Side-chain swaps in a nanobody against YolD

The target, YolD from Bacillus: MGLDKSTWDKNKAEKLNQLRFTEKGTERANQVKSIRMICHSMEFNTPVNIVYADKETALLIIGHIHYFNEMDNYIKVVDKFEHTEAILLESIIDIYPRDNPI

The starting nanobody: EVQLVESGGGLVQAGGSLRLSCAASGFTSSDIVEGWYRQAPGKQRVVVASITPRGRIYYSNSVKGRFTISRDNAKNTVYLQMNSLKPEDTAVYYCAKLVELPGDGAGEGERYWGQGTQVTVSS

Folding the sequences together gives this model.
Amino acid sequence: MGLDKSTWDKNKAEKLNQLRFTEKGTERANQVKSIRMICHSMEFNTPVNIVYADKETALLIIGHIHYFNEMDNYIKVVDKFEHTEAILLESIIDIYPRDNPI
Amino acid sequence: EVQLVESGGGLVQAGGSLRLSCAASGFTSSDIVEGWYRQAPGKQRVVVASITPRGRIYYSNSVKGRFTISRDNAKNTVYLQMNSLKPEDTAVYYCAKLVELPGDGAGEGERYWGQGTQVTVSS
């Protein structure tokens, strides 16, 4: 559903390929899982829970991923009140499907 | 009637270990992001470690490799094992739980705090 679906497909393949060639398995495996969940959520418009960190705290947002910027590695998430949050992929602690609909 | 109670703080020599516990009661949701925070004198409270409902764990860079967060869901208790302690780890340590806001939902979780437990690491 996103505006950049064709770019999303190319960037997904390239990022997964880069992660396969990196040296640190556990953290890279978590990044691969996050990218897979991002791609899945955008393709099927599936609401997600995102736990992420800034310098000071862990944060939770619940919503839909509407945009993925491949160059700067961030997503935009829109919650049920139409509030938008930009989240760096590197700050994501966990991303998973919402058990209950929004 | 939500309560979080930390325990296990104290005075320890540099290089030593402590284990903090956070016992929770009164919570009705299972979708809880749990964490440990610390506040050193004159500093703001900052995250040290978090664990998500799915078990994904975050550590700040300052403690990675030395601290371990874990939980026992049967006891509603979260732990922080602190090894190789340094004087800069001296702080009040707080456990916190982050849950989805009831009702209106602003897209952010509601955070509950314990009272804090003092950890002092002597050189």

The site lay mainly on YolD's strands, where V51, A53, L59, L60, I62, I93 and Y96 offered a largely hydrophobic surface. Polar target residues accompanied them, including D94 on a strand and E56, T57 and R98 in loops. The nanobody engaged this site with its three binding loops (CDR1 to CDR3) and part of its framework.

All structures and binding effects described here were computed, not measured. Residues are numbered sequentially along each chain, without an antibody numbering scheme. Every swap was in the binder, and each variant was built on and compared with the current lead, initially the starting nanobody.

1. Variant R56K gave predicted affinity parity and was not kept. In CDR2, arginine had rested against target N30, I93 and D94, with a hydrogen bond to the I93 backbone and a salt bridge to D94. Lysine retained only the packing on I93 and D94. A new backbone hydrogen bond between binder G107 and target I62 may have offset the losses.

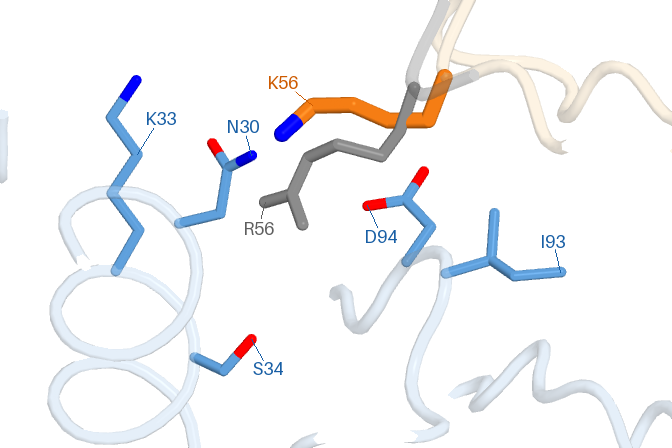
R56K, with the old side chain gray, the new one orange, and target N30, K33, S34, I93 and D94 blue. Only one of the repeated predictions is pictured each time, with dashes for its possible hydrogen bonds; the discussion ignores those that don't recur across predictions.

2. Our calculations indicated that D104M was neutral toward complex formation, so the current lead stood. This CDR3 aspartate had no stable partner, and methionine only grazed target F81, probably burying too little surface to matter. A backbone hydrogen bond from binder A106 to target D79 also appeared.

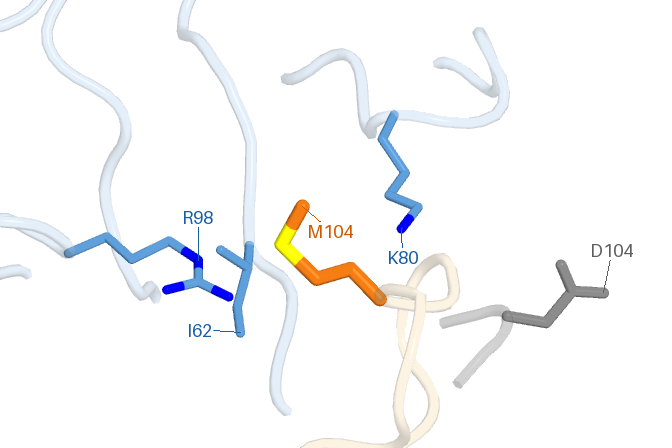
D104M near target I62, K80 and R98, with the old binder laid onto the new pose.

3. Model output for G105N showed improved binding, making this the current lead. Glycine had made no lasting contact and asparagine merely brushed target F81, but the backbones of CDR3 neighbours D104 and A106 gained hydrogen bonds to target K80. A like-charge encounter between binder D31 and target D99 disappeared, while another arose between binder R56 and target K33. Replacing flexible glycine may have settled the loop into a useful shape.

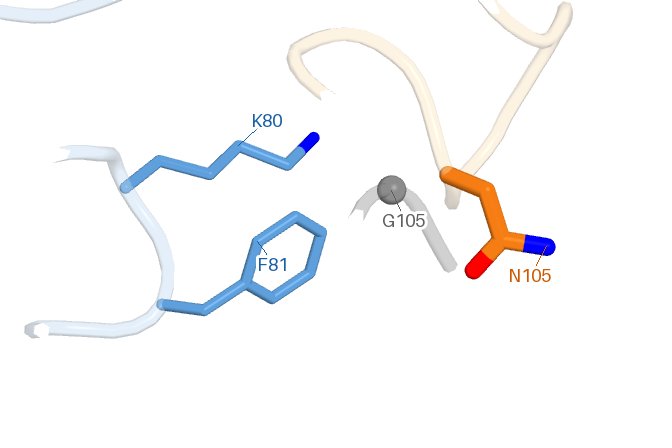
G105N beside target K80 and F81.

4. With A106W introduced, the prediction was much looser binding, and the swap was dropped. Alanine had bonded to target K80 through its backbone. The tryptophan variant could not be placed reliably on YolD, so poor tolerance of bulk in this part of CDR3 remained only a possible explanation.

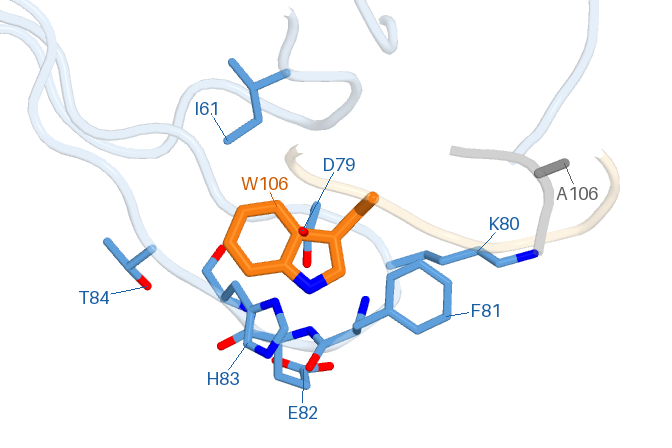
A106W laid onto the earlier design's pose, near target I61 and D79 through T84.

5. The variant combining S50M and P53L in CDR2 gave a predicted affinity loss and was set aside. Methionine packed against target A58 and I93, where serine had only skimmed A58, but leucine lost proline's light touch on target Y96. Binder T52 also lost its packing on target V51, and binder R56 its bond to the target I93 backbone. Either swap could have disturbed the loop.

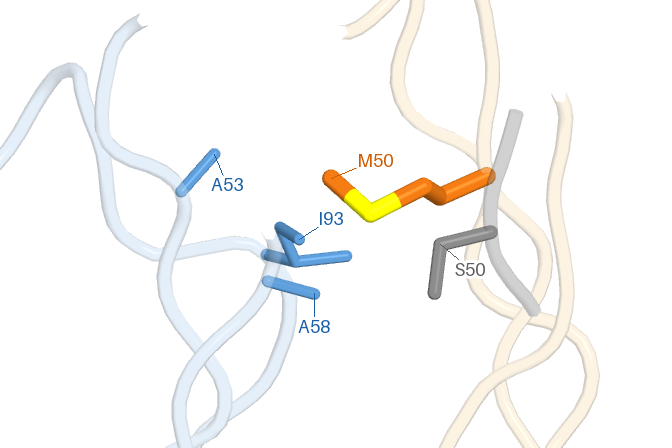
S50M among target A53, A58 and I93.

6. Our calculations indicated that D31N with R56K strongly favored complex formation, and both entered the current lead. In CDR1, aspartate had lacked a steady partner, whereas asparagine hydrogen-bonded to target N49 and Y96. Its neutral amide can both donate and accept hydrogen bonds. Lysine again gave up arginine's salt bridge and backbone bond. Since R56K alone had been neutral on the starting design, D31N probably supplied the gain.

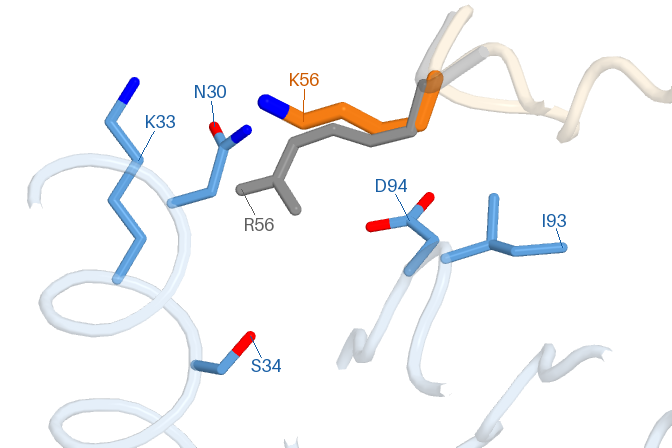
R56K with target N30, K33, S34, I93 and D94.

7. Model output for N105S showed severely impaired binding, so asparagine stayed. Each residue barely reached YolD, asparagine at K80 and serine at F81. However, binder D104 and A106 lost their backbone bonds to K80, and binder E108 left F81 and approached the like-charged target E85. A new backbone bond between binder G109 and target L60 did not compensate. As in variant 3, asparagine seemed to act through loop shape.

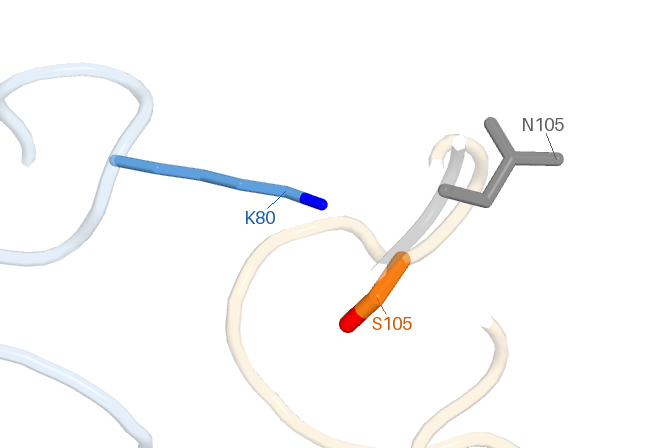
N105S near target K80, with the old binder laid onto the new pose.

8. Introducing R111I led to far looser predicted binding, and the swap was rejected. This CDR3 arginine had hydrogen-bonded to target T57 and the backbone of A58. Isoleucine, shorter and without side-chain donors, scarcely touched either, which plausibly explained the loss. Binder V46 also came away from target E56.

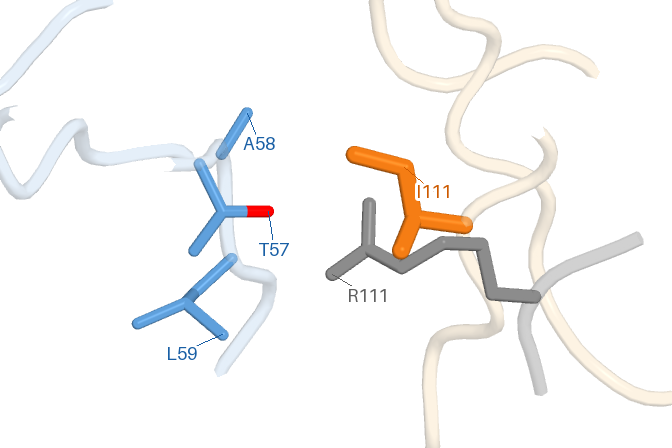
R111I beside target T57, A58 and L59.

9. The variant pairing R54S with L98I gave a large predicted affinity loss and was discarded. In CDR2, arginine had formed a salt bridge with target D94 and leaned on Y96, while serine offered only a hydrogen bond to D94. In CDR3, leucine had covered target L59 and L60, while isoleucine reached only L60. This variant alone could not apportion the cost.

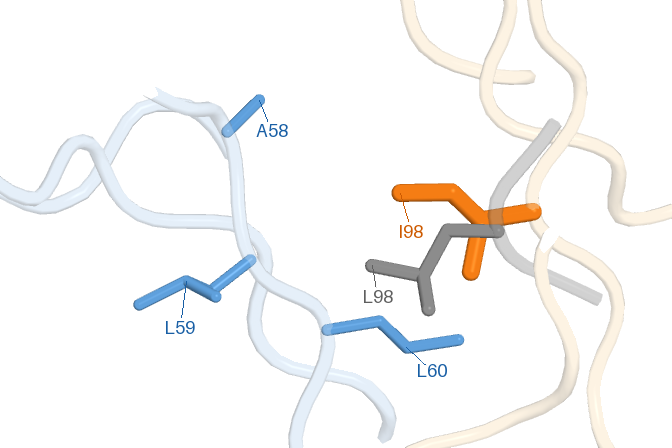
L98I against target A58, L59 and L60.

10. Our calculations indicated that N31L strongly disfavored complex formation, so N31 remained. Leucine is similar in size but nonpolar, and the hydrogen bonds to target N49 and Y96 vanished. Binder T52 also lost its packing on target V51 and its bond to D94. New contacts elsewhere, including a salt bridge from binder K64 to target E27, apparently could not replace what the amide had provided.

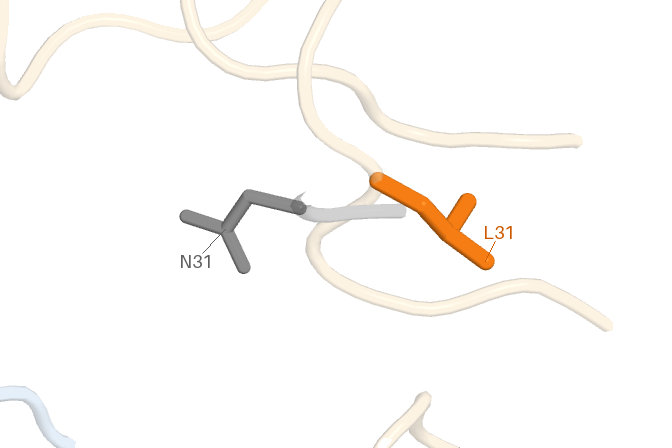
N31L, with the old binder laid onto the new pose and no target residue close enough to draw.

11. Model output for R54E with E108D showed greatly impaired binding, and neither was kept. Glutamate at 54 still lay against target Y96 but lost the salt bridge to D94, while position 108 packed on target F81 with either acid. Framework Y37 lost its hydrogen bond to target T57. Reversing the charge beside D94 was a plausible cause, although neither swap was tested alone.

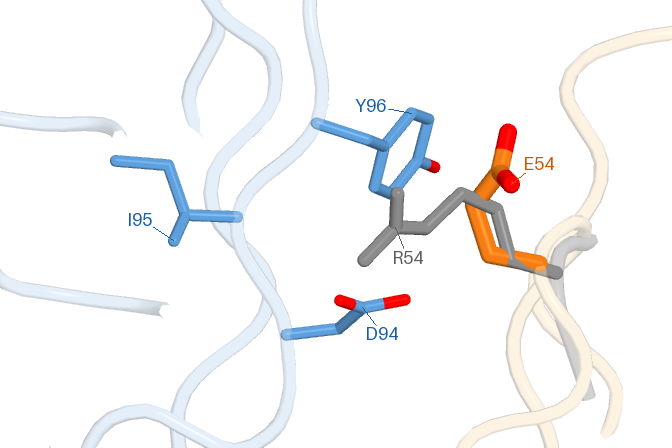
R54E beside target D94, I95 and Y96.

12. With R111W in place, modelled binding was much looser, and arginine was retained. No dependable arrangement of the complex emerged, so new contacts could not be read. Together with R111I, this suggested that hydrophobic side chains could not stand in for arginine's hydrogen bonds to target T57 and A58.

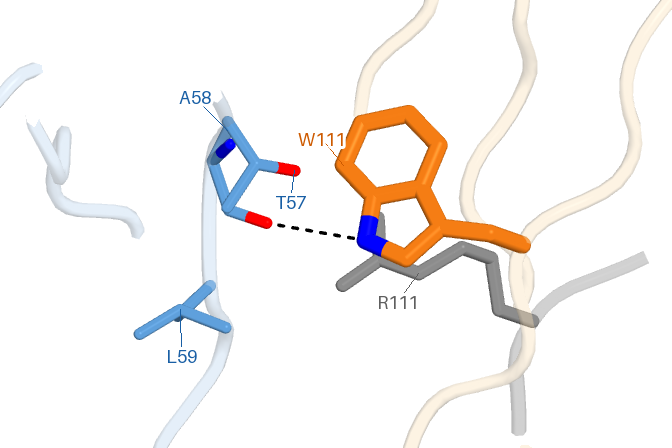
R111W with target T57, A58 and L59.

13. Variant P53Q gave a large loss of predicted affinity and went no further. Proline had rested on target Y96, whereas glutamine found no stable contact. Binder N31 also lost its bonds to target N49 and Y96, and binder Y37 its bond to target T57. Proline's rigid ring may have supported the surrounding interface, consistent with the loss in the variant containing P53L.

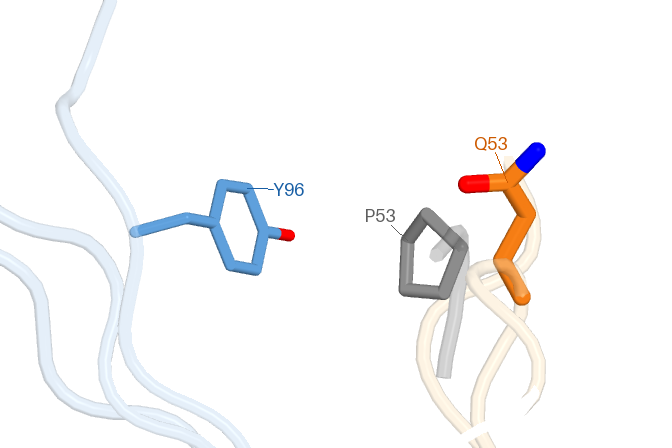
P53Q next to target Y96.

14. Our calculations indicated that L98I alone disfavored complex formation, so leucine stayed. Both isomers packed on target L59 and L60, but CDR3 contacts shifted. Binder G107 and G109 gained backbone bonds with target I62 and L60, while binder A106 lost its bond to target K80 and binder E108 left target F81. Isoleucine's branch near the backbone may have redirected the loop. The steeper loss in variant 9 suggested that R54S had carried its own cost.

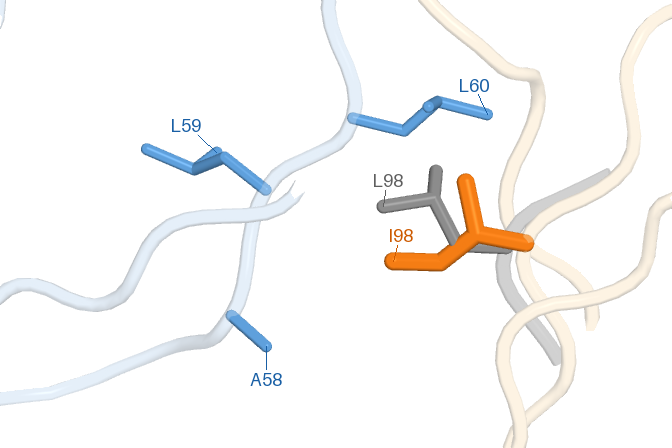
L98I alongside target A58, L59 and L60.

15. Model output for G109T showed improved binding, and this variant became the current lead. Glycine had made no persistent contact, but threonine settled against target L60 and I62, and binder V33 also gained packing on L60. Threonine's methyl group probably suited this hydrophobic strand surface, extending the area covered by CDR3.

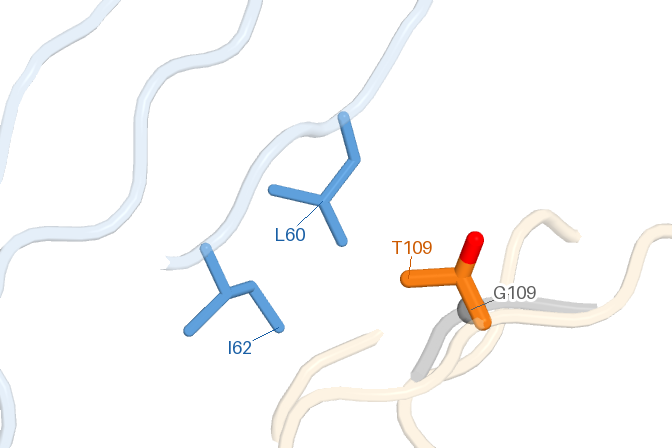
G109T by target L60 and I62.

16. When K56G was introduced, predicted binding held steady, and the current lead was unchanged. Lysine's packing on target D94 gave way to a backbone hydrogen bond with it. Binder R54 lost its salt bridge to D94, while binder E108 gained one to target K80. These changes may have balanced, and the side chain at 56 again appeared to matter little.

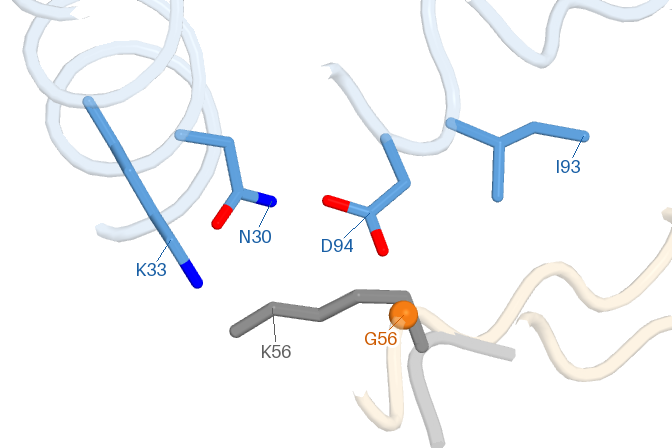
K56G near target N30, K33, I93 and D94.

The best design overall was variant 15, which carried D31N, R56K, G105N and G109T. It was predicted to bind far better than the start, with a confidently modelled interface.

Its sequence: EVQLVESGGGLVQAGGSLRLSCAASGFTSSNIVEGWYRQAPGKQRVVVASITPRGKIYYSNSVKGRFTISRDNAKNTVYLQMNSLKPEDTAVYYCAKLVELPGDNAGETERYWGQGTQVTVSS

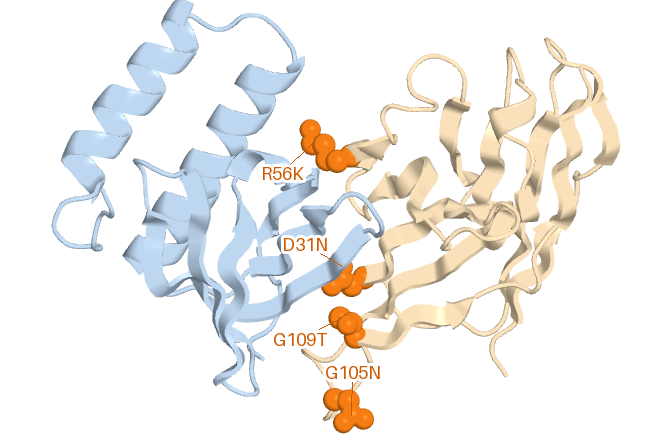
The whole final complex, with YolD pale blue, the binder pale orange, and side chains that differ from the start as orange spheres.

The predictions favored a binder that covered YolD's hydrophobic strands and met the nearby polar groups with matching partners. For packing, they preferred leucine at binder position 98 over target L59 and L60, threonine at 109 over L60 and I62, and proline at 53 against Y96. For polar contacts, they preferred asparagine at 31 for target N49 and Y96, arginine at 111 for T57 and the A58 backbone, and probably arginine at 54 for D94. Asparagine at 105 appeared to help indirectly, holding the CDR3 backbone near target K80. Binder V33, Y37, V46, V47, T52, Y58 and E100 also carried the interface but were never varied.

Binder position 56 tolerated arginine, lysine or glycine, and 104 accepted methionine in the starting design. The predictions argued against hydrophobic replacements at 31 and 111, tryptophan at 106, serine at 105, isoleucine at 98, giving up proline at 53 and, less certainly, removing the positive charge at 54.